# Designing a minibinder against TsaE

The target is the bacterial tRNA threonylcarbamoyladenosine biosynthesis protein TsaE.

Target sequence: MKYMSKSDNETVMLGKRLGSILKGGDAVALSGPLGSGKTWLTKGIGIGLGVDPDEVISSPSFSLVNEYQGRCLLYHIDLYRLDKLNDIALLGLDDYFHENSAVVVEWSERSPGLFPPGYISIRIEITGDNTRSIEINSDDPDTLERLEKGFI

Starting binder: SSEERQRRAAERFYRKIYNKIMKALESGDDDIADRLIKILVVLYEQAGGNPPVSDELNELIDEIYKSYKAQ

The two are predicted to dock like this:
Amino acid sequence: MKYMSKSDNETVMLGKRLGSILKGGDAVALSGPLGSGKTWLTKGIGIGLGVDPDEVISSPSFSLVNEYQGRCLLYHIDLYRLDKLNDIALLGLDDYFHENSAVVVEWSERSPGLFPPGYISIRIEITGDNTRSIEINSDDPDTLERLEKGFI
Amino acid sequence: SSEERQRRAAERFYRKIYNKIMKALESGDDDIADRLIKILVVLYEQAGGNPPVSDELNELIDEIYKSYKAQ
């Protein structure tokens, strides 16, 4: 599934539509260059999942992991600071993937073996000053069907 | 509060790493312990030696850091 965004707000709104269909057990792998809007999309996901609108969803600075409460727990993981580490798998980040939590990982390509089967992959490409191409995919047919229903 | 929630999340994250290091050392898995210590050192330095964790945990992490740098 491929979408065009023409602004930060459109990226947030796409994230909100995705967040409205997420549930505990879902995992989202975000990839794309710096400044592509991964954190804007994650902000939207939090809103759609029901995170308190007064909460500021931002990239984790010193802990790699931020936690928010919506319909389920939301873990926001940002691997940006680990770009030169070879042993990220030893951190046990897979423990955040639980039936009672949704997980969003920015810079997901830095830990390719992290994600459970049926995870949602999102690739953001910069196509212009304010335009982005956002591709959403999963190798699980039931997850794809749920995504398609949520975007009608 | 959002700041308090994120501090608790950081405490759990760093304590998990610390516990993994200590378990590896206790088991004699020195290679695994060394690899985990290297990750912890990078994270600790990026936080300026002051990650948003309890004073107790910060002191434990600082001891690992000082031992690593003395080598």

Every structure and outcome here is a computer prediction of the interface, not an experimental measurement.

## V42H

What does V42H do to the predicted strength of the complex? Nothing notable. Val42, in the binder's second helix, only grazes the target's Leu85. Histidine rests against that leucine and hydrogen-bonds to the backbone of the target's Arg81, but the binder's Phe13 loses touch with the target's Ser63. The starting design remains the running best.

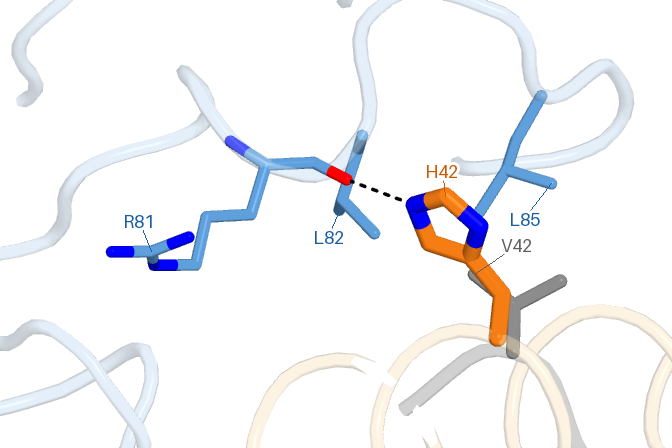
V42H beside the target's Arg81, Leu82 and Leu85, with the old side chain gray, the new one orange and target residues blue. Throughout, dashed lines are the polar contacts of just the one model drawn; the text goes by what most predictions agree on, which may be fewer bonds.

## K20R

Give me a call on K20R: keep, cut, or indifferent? Indifferent; predicted binding is flat. Lys20, in the binder's first helix, skims the target's Leu90, Leu91 and Gly92. Arginine leans on Leu91 and forms a salt bridge with the target's Asp95. That aspartate already pairs with the binder's Lys16, so another partner may add little. Lysine stays.

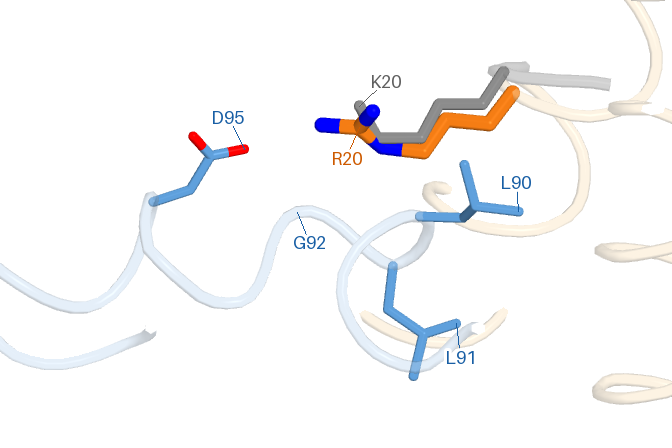
K20R with the target's Leu90, Leu91, Gly92 and Asp95.

## Q46E

Would you expect Q46E to loosen this binder's hold on the target? No, the modelled hold is unchanged. Gln46, in the binder's second helix, lies against the target's Arg81 and hydrogen-bonds to its backbone. Glutamate trades that bond for a salt bridge with the same arginine, apparently an even exchange. Glutamine stays.

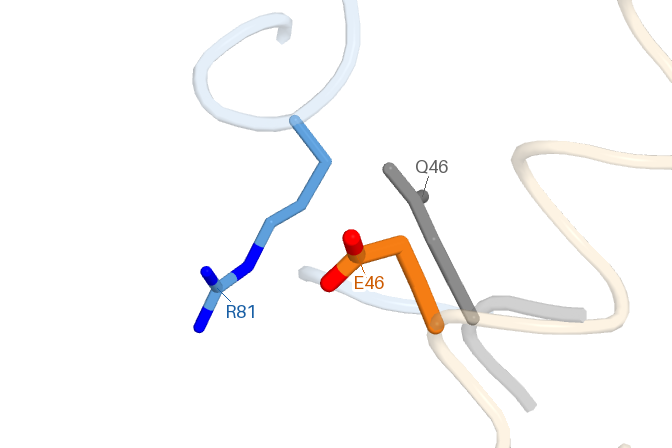
Q46E next to the target's Arg81.

## F13Y

What does F13Y do to the complex? It is predicted to weaken it. Phe13, in the binder's first helix, sits on the target's Ser63 and Leu64. Tyrosine leaves Ser63 and spans the target's Leu64, Val65, Leu93 and Tyr96. These neighbors are largely nonpolar, so the added hydroxyl may give up water without finding a partner. We retain phenylalanine.

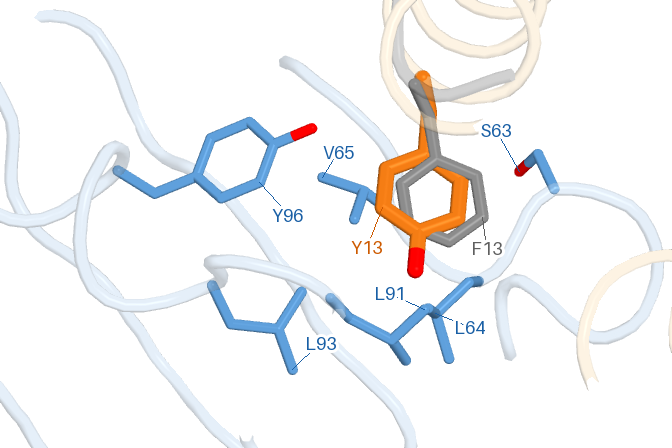
F13Y among the target's Ser63, Leu64, Val65, Leu91, Leu93 and Tyr96.

## A9R

Should we keep A9R, cut it, or shrug? Cut it; predicted binding worsens. Ala9, in the binder's first helix, just reaches the target's Val65 and Glu67. Arginine lies along Glu67 and hydrogen-bonds to the target's Tyr96. A long cation may be unwelcome where the binder's Arg5 and Arg12 already cluster around Glu67.

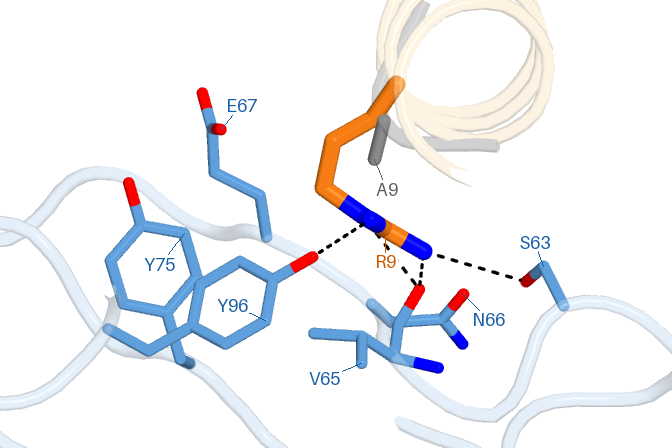
A9R near the target's Val65, Glu67, Tyr75 and Tyr96.

## R5G+I39L

Would you expect R5G+I39L to loosen the hold? Yes, it loosens in the prediction. Glycine in the binder's first helix removes Arg5's salt bridge with the target's Glu55, and glycine also tends to destabilize helices. In the second helix, Leu39 meets the target's Leu85, Asp87 and Leu91, just as isoleucine does. Losing arginine is the more visible change, but the pair prevents assigning blame. Neither substitution is kept.

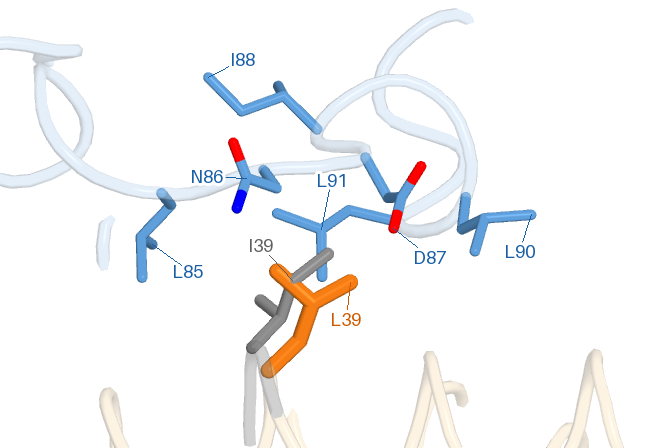
I39L facing the target's Leu85, Asp87, Leu90 and Leu91.

## K16L

What does K16L do to the computed strength of the complex? Very little. Lys16, in the binder's first helix, forms a salt bridge with the target's Asp95 and a hydrogen bond to its Gly92 backbone. Leucine loses both. New packing by the binder's Phe13 and Lys20 may compensate, or those bonds may be worth little. The running best stands.

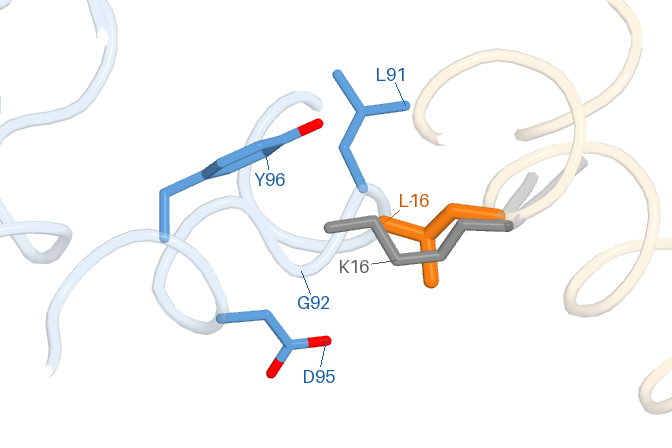
K16L beside the target's Leu91, Gly92, Asp95 and Tyr96.

## L43T

What is your call on L43T: keep, cut, or indifferent? Indifferent; computed binding is level. Leu43, in the binder's second helix, touches the target's Leu64 and Leu82, while the shorter threonine reaches only Leu64. Elsewhere, the binder's Arg8 replaces Arg12 as a partner for the target's Glu67, and such rearrangement may offset the loss. Leucine stays.

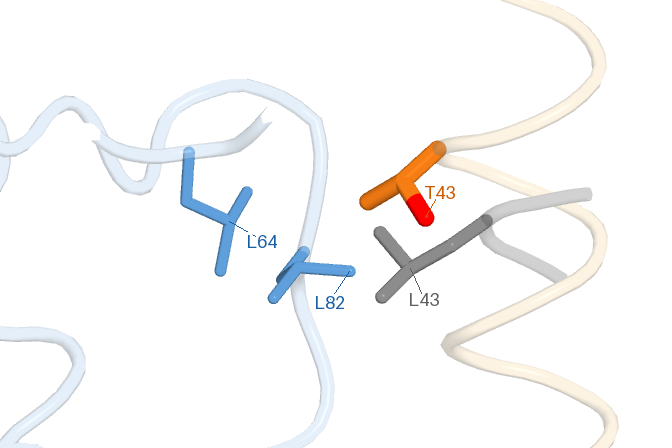
L43T with the target's Leu64 and Leu82.

## R35L

Would you expect R35L to loosen the binder's grip? Yes, the predicted grip weakens. Arg35, in the binder's second helix, lies across the target's Asp87 and Leu90 and forms a salt bridge with the aspartate. Leucine preserves the packing but cannot pair with the charge, which probably explains the decline. We keep arginine.

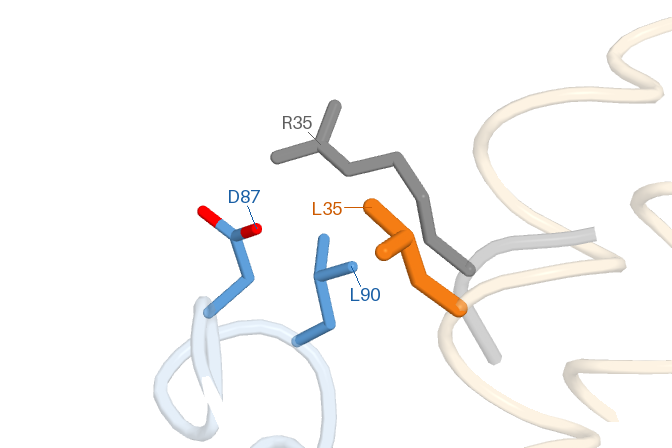
R35L against the target's Asp87 and Leu90.

## P51L

What does P51L do to the strength of the complex? It strengthens it greatly, by prediction. Pro51, in a binder loop, has no consistent target contact, and leucine only brushes the target's Phe62. That alone hardly explains the gain. However, the binder's Gln46 now meets Phe62, and its Phe13 shifts from the target's Ser63 onto Val65 and Tyr96. Releasing proline's backbone constraint may let the binder settle differently. This variant becomes the running best.

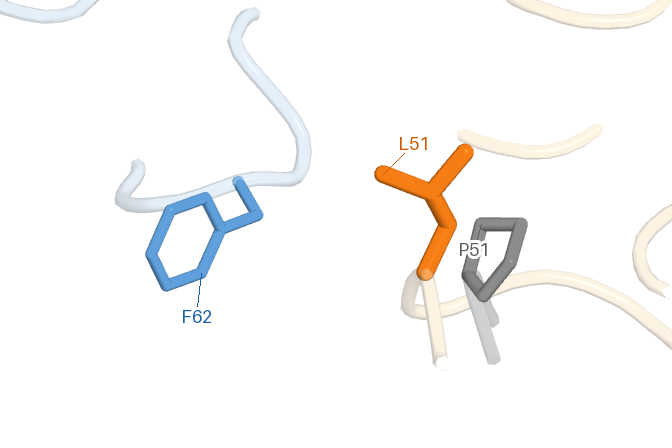
P51L near the target's Phe62.

## Q6A+Y14E

Give me a call on Q6A+Y14E: keep, cut, or indifferent? Cut; predicted binding is far worse. In the binder's first helix, Gln6 hydrogen-bonds to the backbone of the target's Glu67, and Tyr14 to that of its Phe62. Alanine and glutamate lose both bonds, along with packing on the target's Asn66, Tyr68 and Ser63. Backbone bonds plausibly hold this helix in place, though we cannot separate the two losses.

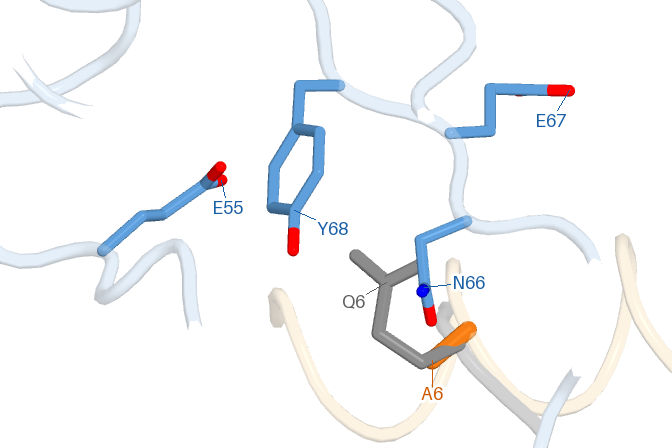
Q6A alongside the target's Glu55, Asn66, Glu67 and Tyr68.

## A9K+K20F

Would you expect A9K+K20F to loosen the hold? Yes, the modelled hold slackens. Unlike alanine, the binder's Lys9 reaches the target's Tyr75 and Tyr96 and forms a salt bridge with its Glu67. But the binder's Arg12 loses its own bridge there, and its Phe13 leaves the target's Val65 and Tyr96. Phe20, like lysine before it, scarcely meets the target's Leu90. Crowding by Lys9 would fit the A9R result, although either substitution could contribute. Both are dropped.

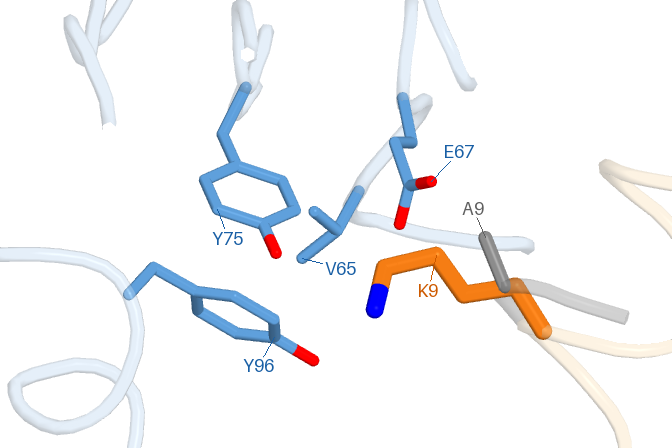
A9K among the target's Val65, Glu67, Tyr75 and Tyr96.

## R35F+A47G

What does R35F+A47G do to the complex? It weakens it sharply in the prediction. The binder's Phe35 spreads onto the target's Asn86 and Ile88 but, like leucine earlier, forfeits the salt bridge with its Asp87. Later in the same helix, glycine removes the methyl group that Ala47 rests on the target's Phe62. Both losses may matter, and neither substitution is retained.

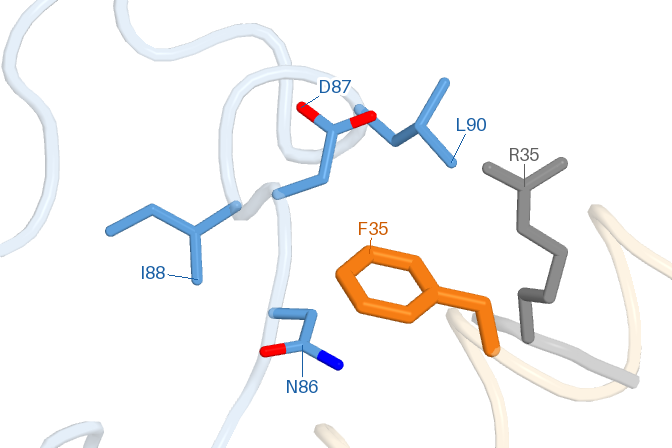
R35F over the target's Asn86, Asp87, Ile88 and Leu90.

## Q46I

Is Q46I one to keep, cut, or feel indifferent about? Cut; computed binding worsens. In the running best, the binder's Gln46 rests on the target's Phe62. Isoleucine holds that contact and adds the target's Arg81, so the contacts do not explain the decline. Since glutamate was tolerated earlier, this position may prefer a flexible, polar side chain.

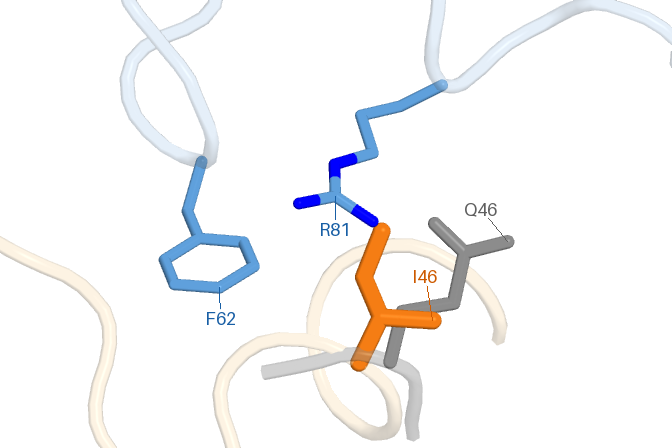
Q46I with the target's Phe62 and Arg81.

## I17W+V42H

Would you expect I17W+V42H to loosen the hold? No, it is predicted to tighten it. The binder's Trp17, in the first helix, takes over isoleucine's contact with the target's Leu91, and His42 takes over valine's with its Leu85. The binder's Leu43 and Leu51 also settle onto the target's Phe62. Larger rings may fill the interface better. V42H alone was neutral, but on a different background, so the credit stays with the pair. Both enter the running best.

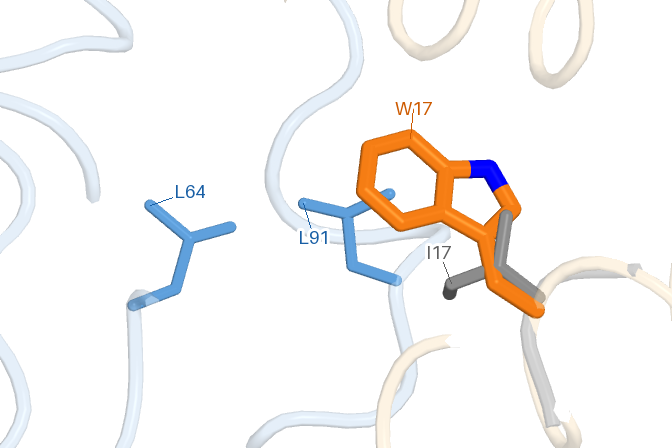
I17W beside the target's Leu64 and Leu91.

## L43M+A47D

What does L43M+A47D do to the predicted strength of the complex? It weakens it. The binder's Met43 keeps leucine's contacts with the target's Phe62, Arg81 and Leu82 and adds its Leu64. Asp47 puts a charge against Phe62 where alanine offered a methyl group, and the binder's Leu51 leaves that ring. Shielding a carboxylate from water could be costly, but this variant does not isolate it. The running best stands.

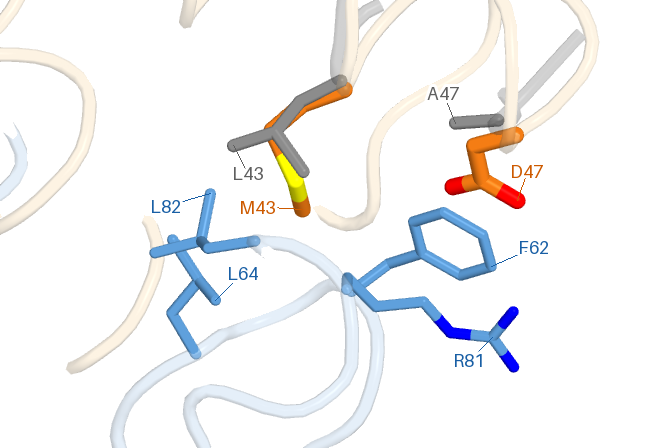
L43M+A47D around the target's Phe62, Leu64, Arg81 and Leu82.

## A9V

Give me a call on A9V: keep, cut, or indifferent? Keep; predicted binding improves. Where the binder's Ala9 only skims the target's Val65 and Glu67, valine packs against both. The binder's Lys20 also gains a hydrogen bond to the backbone of the target's Leu90. Set beside the arginine and lysine variants, this suggests a small gap that suits a compact, nonpolar group. Val9 joins the running best.

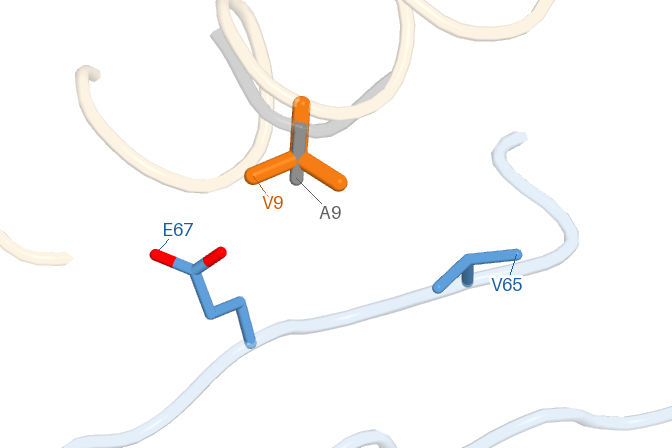
A9V against the target's Val65 and Glu67.

## L36Y

Would you expect L36Y to loosen the hold? Yes, the predicted loss is large. Leu36, in the binder's second helix, rests on the target's Leu90, and so does tyrosine. Yet the binder's Lys20 loses its bond to that leucine's backbone, and its Leu43 leaves the target's Phe62. The bulkier ring may disturb how the helices sit. Leucine stays.

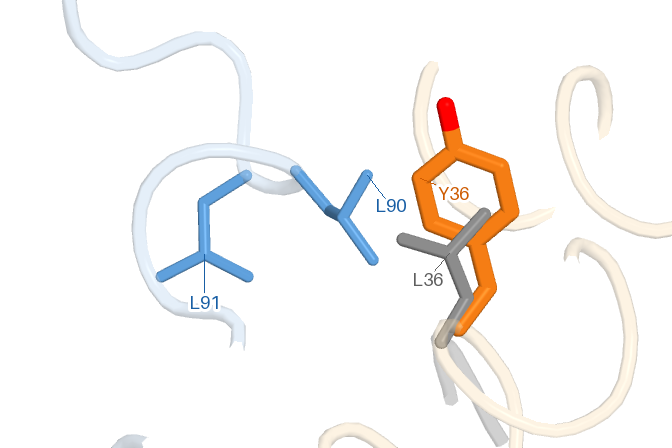
L36Y beside the target's Leu90 and Leu91.

## L43T

What does L43T do to the complex on this background? It is predicted to weaken it. The binder's Leu43 now spans the target's Phe62, Leu64, Arg81 and Leu82, whereas threonine only brushes Phe62 and Leu82. The binder's Leu51 also comes away from Phe62. The same substitution was neutral in the starting design, probably because leucine had less to lose there. We keep leucine.

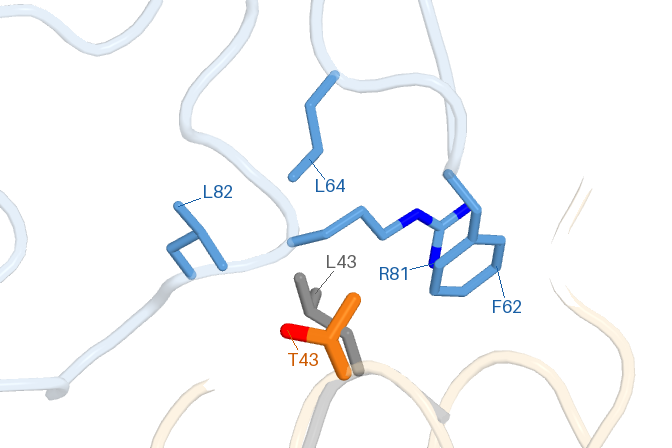
L43T among the target's Phe62, Leu64, Arg81 and Leu82.

## What this target wants

The best design overall carries A9V+I17W+V42H+P51L. Its interface is modelled with confidence, and it is predicted to bind far better than the starting design.

Final binder: SSEERQRRVAERFYRKWYNKIMKALESGDDDIADRLIKILVHLYEQAGGNLPVSDELNELIDEIYKSYKAQ

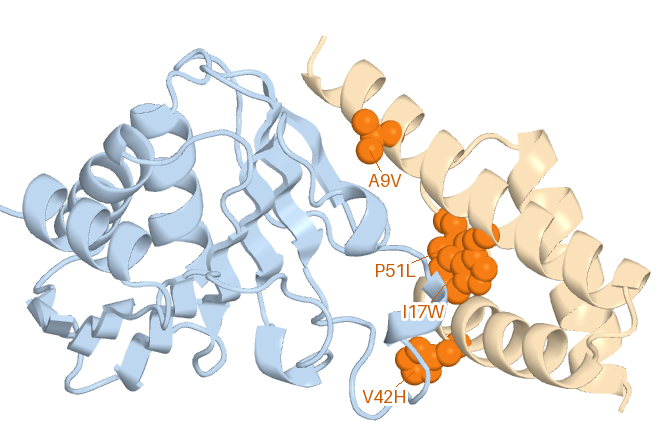
The final complex, with the target pale blue, the binder pale orange and the side chains that differ from the start as orange spheres.

The predictions favor nonpolar cover for the target's Phe62 and nearby leucines. The binder's Leu43, Ala47 and Leu51 gather on Phe62, and replacing Pro51 is the one large gain from a single substitution. Binder position 9 suits a compact valine, position 13 phenylalanine, and position 36 leucine. The binder's Trp17 and His42 are favored as a pair, over the target's Leu91 and Leu85.

They also favor keeping particular polar partners, most clearly the binder's Arg35 for the target's Asp87. The binder's Gln6 and Tyr14, which bond to the target's backbone, and its Arg5, which pairs with the target's Glu55, look worth preserving, though each was changed only alongside another residue. Binder position 46 appears to prefer a polar side chain, while Lys16 seems replaceable.

In the binder, the predictions argue against long cations at position 9, tyrosine at 13 or 36, uncharged replacements at 35, isoleucine at 46 and, once the surrounding packing forms, threonine at 43. Glycine or aspartate at 47 is suspect, on evidence from paired substitutions only. Added salt bridges bring no predicted gain in these variants.